# Reading the interface of a minibinder for acyl carrier protein

The surface that this binder covers on an Actinomycetes acyl carrier protein is a hydrophobic stretch of helix, flanked by charged and mostly acidic side chains, some of them in neighbouring loops. The 94-residue minibinder meets it chiefly with helices 1 and 4.

Target sequence: MATFTQADLVGYIRQAAGEDEGFDLDGDIADITFADMGYDSVAMVEVTLLVERELGIGLPDDDKASKNSTPKQFVELVNELLPASI

Starting binder sequence: SDPLVALKAAVKNGDKAAKKAALAEIEDELKRVEKEALKIVKDEKDREEIVTAVSKAIDEIKADNIDTPEELMEFFEPVRIARRLAKALVKASQ

Predicted structure:
């Protein structure tokens, strides 16, 4: 059962990066990389740390959880790593 | 190549040498951010705010109390504050 959504991810991005990035996170962003949205490594490392802490999971230290991934890819990754409730 | 990704990995792996190297690179980046911002920001109070925020982040680097994921999260707060303050005040000065 998927328990992590793109809306959840957007909430973490706003917490980590704030409004200074200026990109429309409510738009059709699923296939745009975080780097192309203007997010840097500070933002993405903070997002991964927030997600790991709040969900109790360990995200990989590679491209799948980096600024070179997309929201769709990130959401899929988190849901694969969440403790199974199915 | 990214010192923040390297720092996260070093903390997770307990690799003190990698942590020290990543922290040194982050310190250098913060000093560069400060230097470039002060070329643009001329208001004395705004300049002092930038210097103070960067100094606080560098103090955390020197203290090096970054051994757990929670301590890493605490460390990123002053780094984020310093970077965002410098960016905002540069923008306001242009």
């Amino acid at each position: 059962m998927a328990t992590f959504t793109q809306a959840d991810l957007v909430g973490y991005i706003r917490q980590a990066a704030g409004e200074d990035e200026g990109f429309d996170l409510d738009g059709d962003i699923a296939d745009i990389t975080f780097a192309d949205m203007g997010y840097d490594s500070v933002a993405m490392v903070e997002v991964t740390l927030l997600v790991e802490r709040e969900l109790g999971i360990g995200l990989p230290d590679d491209d799948k959880a980096s600024k070179n991934s997309t929201p769709k890819q990130f959401v899929e990754l988190v849901n694969e790593l969440l403790p199974a409730s199915i | 190549s990214d010192p923040l990704v390297a720092l996260k990995a070093a903390v997770k792996n307990g690799d003190k040498a990698a942590k020290k190297a990543a922290l040194a690179e982050i310190e250098d980046e913060l000093k560069r951010v400060e230097k470039e911002a002060l070329k643009i920001v001329k208001d004395e109070k705004d300049r002092e705010e930038i210097v103070t925020a960067v100094s606080k982040a560098i103090d955390e680097i020197k203290a090096d109390n970054i051994d757990t994921p929670e301590e890493l999260m605490e460390f990123f707060e002053p780094v984020r504050i310093a970077r965002r303050l410098a960016k905002a005040l540069v923008k306001a000065s242009q």

Each variant makes one substitution in the parent sequence, meaning the best design so far. All structures are predicted by computer, and each outcome comes from scoring the modelled interface, with nothing measured in an experiment.

## 1. K8H

What happens when histidine replaces the lysine at position 8 of the binder's helix 1?

K8H is inferior by the score and is dropped. K8 lies against target V45 and L49, hydrogen-bonds to T48, and forms salt bridges with E52 and D61. With histidine, no reliable binding arrangement is predicted. A rigid, mostly neutral ring may fit poorly where the flexible lysine lies.

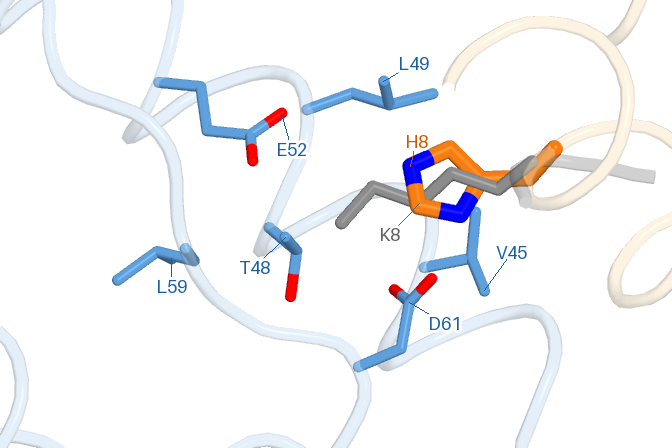
K8H is shown with the old side chain in gray, the new one in orange, and target V45, T48, L49, E52, L59 and D61 in blue. The close-ups each come from a single predicted structure, whose polar contacts are dashed; only those that persist from model to model count as bonds in the text.

## 2. V5I

How does the binder respond to a slightly larger branched side chain at position 5 of helix 1?

V5I scores about level with the parent sequence. Valine only grazes target S41 and V45, whereas isoleucine rests against D61 in a target loop. That contact brings no clear advantage in this sequence, so V5 stays.

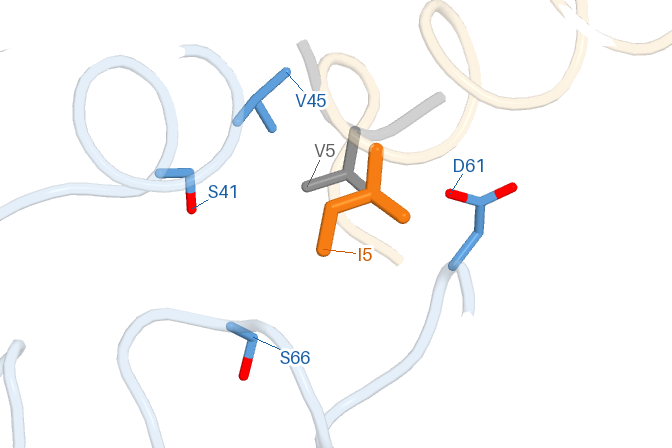
V5I appears with target S41, V45, D61 and S66.

## 3. A9Q

Does it matter if the small A9 on binder helix 1 becomes glutamine?

A9Q leaves the score essentially unchanged and is not kept. Alanine hardly reaches target D61, while the longer glutamine settles against it. The amide makes no predicted hydrogen bond there, which may be why the extra reach counts for little.

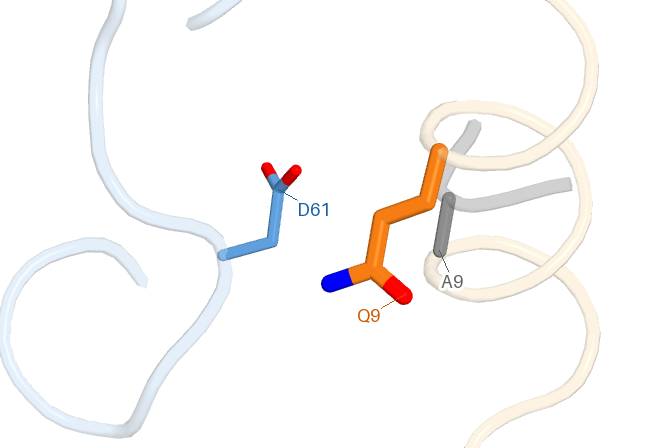
A9Q is drawn beside target D61.

## 4. R84V

What follows from exchanging R84 on binder helix 4 for valine?

By the score, R84V is inferior, so arginine remains. R84 hydrogen-bonds to the backbone of target A16 and A17 and leans on A17, but the valine variant cannot be placed on the target with confidence. Valine is short and has no side-chain donor, so it probably removes a useful anchor.

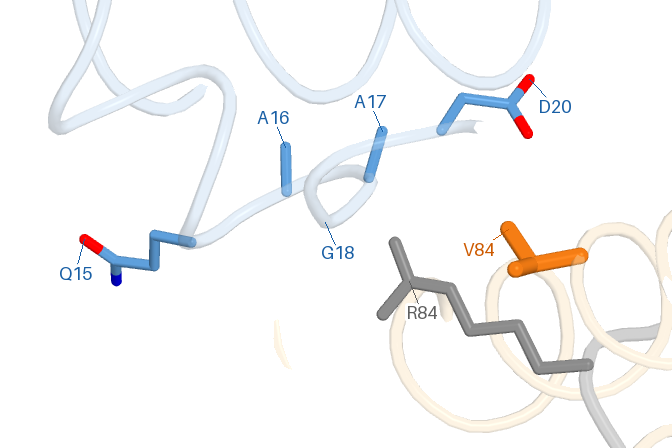
R84V is shown near target Q15, A16, A17, G18 and D20.

## 5. R84K

How does lysine fare at the same binder position?

R84K is comparable to the parent sequence, which is retained. Lysine still hydrogen-bonds to the backbone of target A17, though the bond to A16 and the packing against A17 are gone. Together with the valine result, this suggests that a long, positive donor able to reach the backbone is enough.

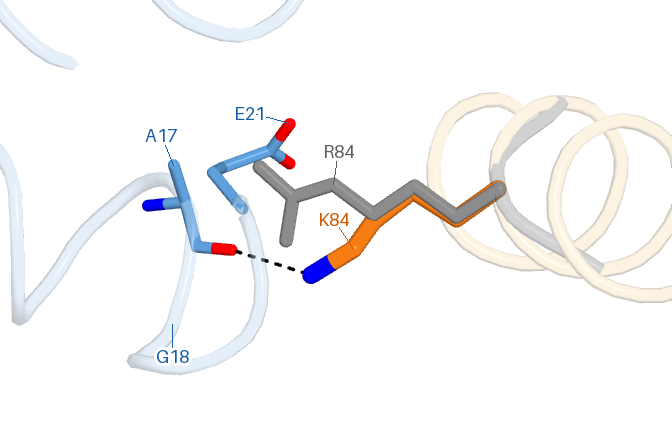
R84K is shown with target A17, G18 and E21, with the old binder superimposed on the new pose.

## 6. K12R

What is the effect of trading one positive side chain for another at position 12 of binder helix 1?

K12R makes no real difference to the score, and K12 stays. Both residues form salt bridges with target E52 and D61, while only lysine hydrogen-bonds to the backbone of L59. Either positive group appears to suit this acidic patch.

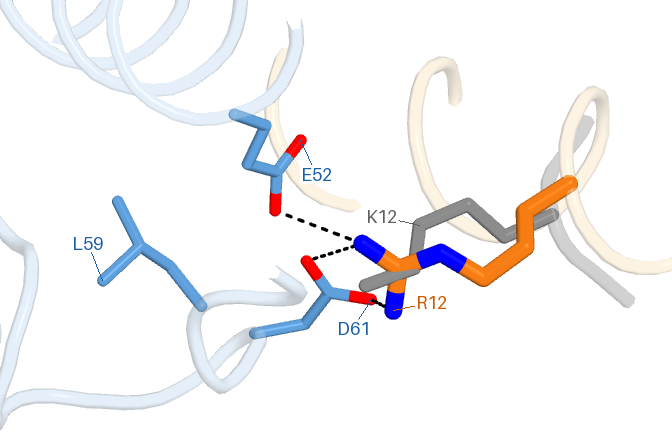
K12R appears alongside target E52, L59 and D61.

## 7. M73Y

How does an aromatic ring compare with methionine at position 73 of binder helix 4?

M73Y proves inferior by the score and is set aside. M73 nestles against target L49 and L50, whereas the tyrosine variant yields no trustworthy model of the complex. A flexible, nonpolar chain plausibly adapts to these leucines more easily than a broad ring with a polar tip.

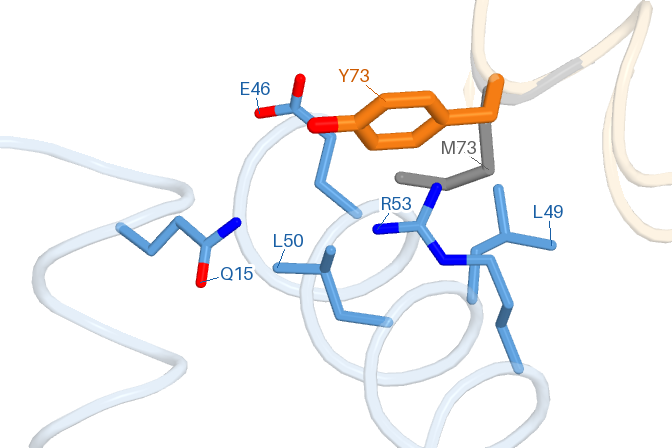
M73Y is overlaid on the earlier design's pose, with target Q15, E46, L49, L50 and R53 drawn.

## 8. L4Y

What does tyrosine do in place of L4 on binder helix 1?

L4Y is far superior by the score and becomes the parent sequence. Like leucine, tyrosine sits against target V42. Elsewhere, binder V79 gains contact with V42 and binder V5 with target D61, while binder K12 loses its salt bridge to D61. The larger ring may help both helices seat around V42, although the contacts only partly explain so large a gain.

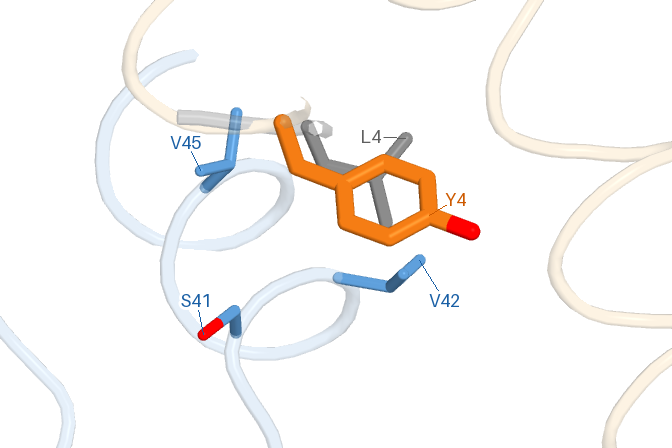
L4Y is drawn with target S41, V42 and V45.

## 9. K8T

With Y4 in place, what comes of shortening binder K8 to threonine?

K8T roughly ties with the parent sequence and is not adopted. Threonine keeps the contact with target V45 but gives up L49 and the salt bridges to E52 and D61. Those bridges therefore seem dispensable here. Histidine's earlier result may reflect its shape or the different parent sequence more than the loss of charge alone.

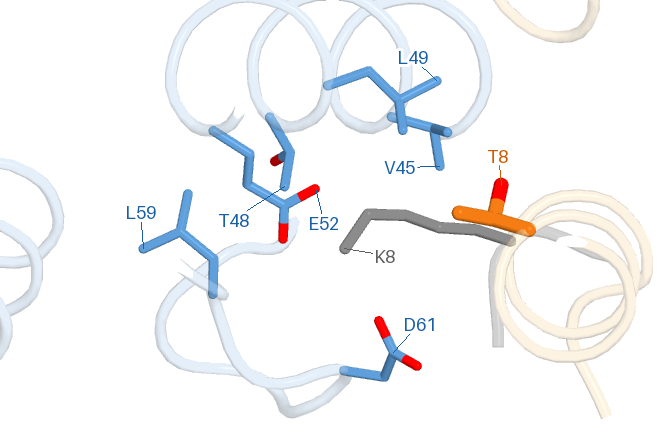
K8T is shown among target V45, T48, L49, E52, L59 and D61.

## 10. A9Q

How does glutamine at binder position 9 behave now that helix 1 carries Y4?

A9Q is again neutral by the score, so alanine stays. As before, a marginal approach to target D61 becomes a definite contact. In both backgrounds, simply filling more space beside this aspartate appears to offer little.

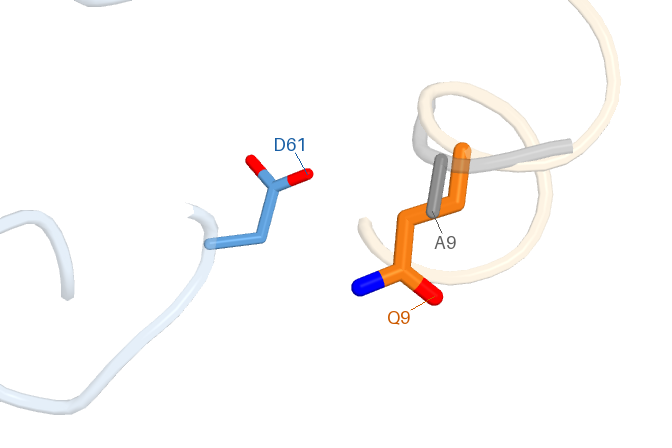
A9Q appears next to target D61.

## 11. L72W

What results when L72 on binder helix 4 grows into tryptophan?

The score marks L72W as inferior, and leucine is kept. L72 touches target L49, while tryptophan spreads over V45, E46 and L49. Its binder neighbour M73 loses target L49, L50 and R53 and meets E46 instead, and binder A9 gains target D61. The bulky ring may displace M73 at a cost that its own wider coverage does not repay.

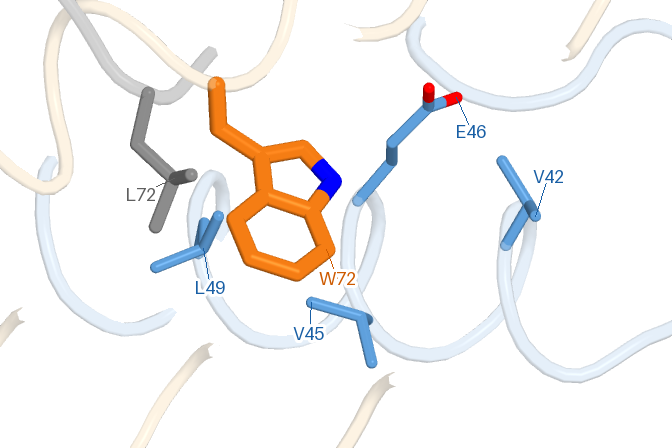
L72W is shown with target V42, V45, E46 and L49.

## 12. V5I

How does isoleucine at binder position 5 perform next to Y4?

This time V5I is superior by the score, and it is carried forward. Valine and isoleucine both contact target D61, and with isoleucine binder A9 does so too. The added methyl group may tighten the fit of helix 1 against that loop. Because the same substitution is neutral beside L4, its value seems to depend on the tyrosine.

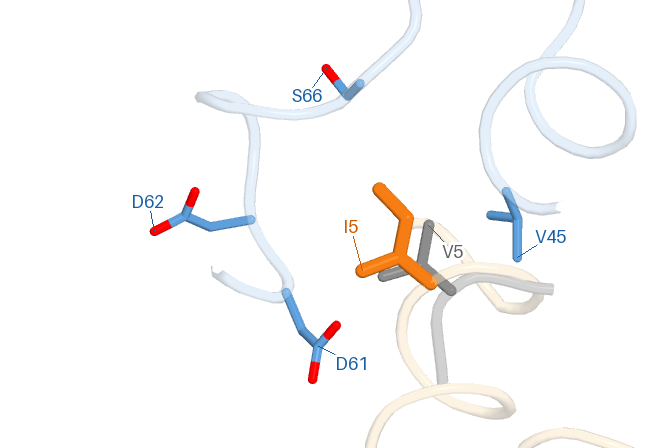
V5I is drawn near target V45, D61, D62 and S66.

## 13. D2N

What happens when D2, in the loop before binder helix 1, loses its charge by becoming asparagine?

D2N is far inferior by the score, so aspartate remains. Either residue hydrogen-bonds to target S41. However, binder Y4 loses its contact with S41 and binder A9 its contact with target D61, while binder K8 gains a hydrogen bond to target T48. Aspartate may help position the start of helix 1, where negative charge is generally stabilizing, but these modest shifts do not fully account for the drop.

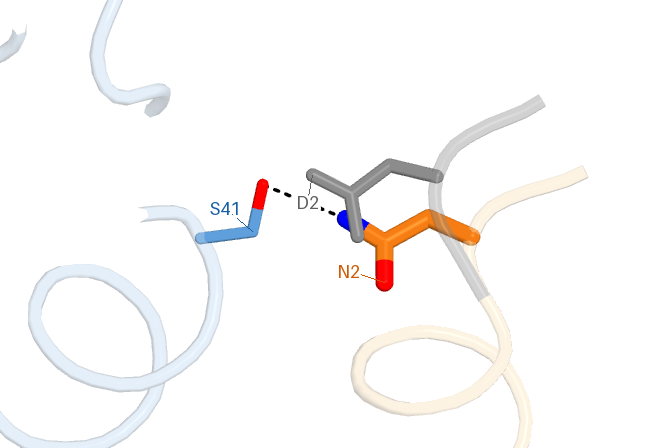
D2N appears beside target S41.

## 14. F76L

How does leucine compare with the phenylalanine at position 76 of binder helix 4?

F76L comes out superior by the score and joins the parent sequence. Phenylalanine covers target V42, V45, E46 and L49, and leucine retains all but L49. Binder M73 meanwhile trades target L50 and R53 for E46. A smaller hydrophobic residue may let the helices meet more comfortably, though the contacts alone do not show why.

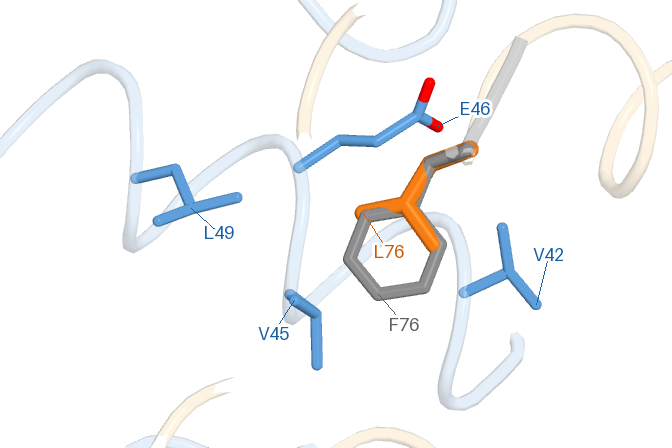
F76L is shown with target V42, V45, E46 and L49.

## 15. I5K

What comes of placing lysine at binder position 5, facing an acidic loop of the target?

I5K is inferior by the score, and isoleucine stays. Lysine replaces packing against target D61 with a salt bridge, but binder K8 loses its own bridge to D61. Binder A9 also leaves D61 and binder Y4 leaves target S41, while binder M73 regains target L50. The new charge may merely compete for an existing partner while loosening helix 1.

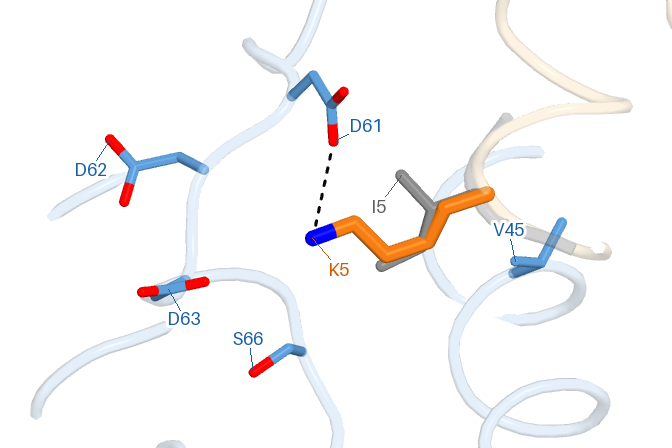
I5K is drawn with target V45, D61, D62, D63 and S66.

## 16. K87I

Does it matter whether position 87 of binder helix 4 holds lysine or isoleucine?

K87I scores on a par with the parent sequence and is not retained. Lysine only brushes target G38, and isoleucine has no consistent contact with the target. This position probably lies too far toward the rim for the exchange to count.

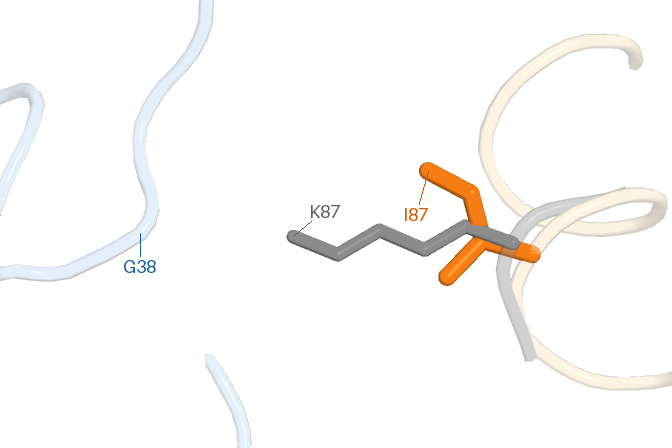
K87I appears with target G38.

## The best design and what the target favors

The best design carries L4Y/V5I/F76L. It is far superior to the start by the score, and its interface is predicted with confidence.

Its sequence is: SDPYIALKAAVKNGDKAAKKAALAEIEDELKRVEKEALKIVKDEKDREEIVTAVSKAIDEIKADNIDTPEELMEFLEPVRIARRLAKALVKASQ

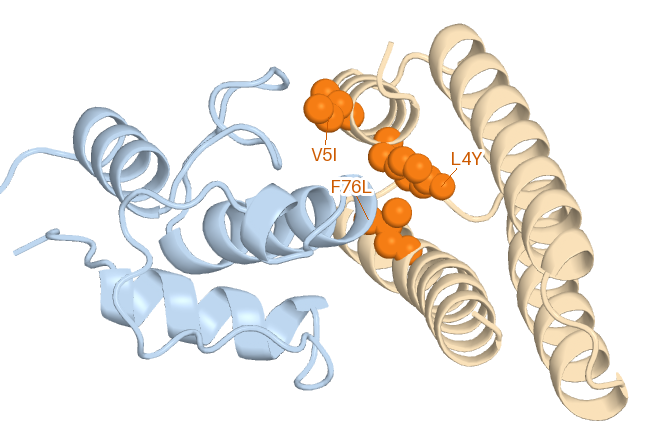
The whole final complex is shown with the target in pale blue, the binder in pale orange, and the side chains of L4Y/V5I/F76L as orange spheres.

The predictions favor a hydrophobic centre of well-matched size over target V42, V45 and L49. On the binder, that means tyrosine at position 4, leucines at 72 and 76, and a flexible methionine at 73. With Y4 present, isoleucine at 5 is preferred against target D61, and alanine suffices at 9.

Around this centre, the models favor aspartate at binder position 2 beside target S41, and a long, positive donor at 84 for the backbone of target A17. Binder R80 and R83 form salt bridges with target E46 and D40 respectively, although no variant tests them. Binder K8 and K12 face the acidic patch of target E52 and D61 with some latitude, since threonine at 8 and arginine at 12 are each tolerated where tried.

The predictions argue against aromatic bulk at binder positions 72, 73 and 76, and against asparagine at 2, lysine at 5, histidine at 8 and valine at 84. They favor judging each substitution together with its neighbours, because an added contact or salt bridge can come at the expense of others.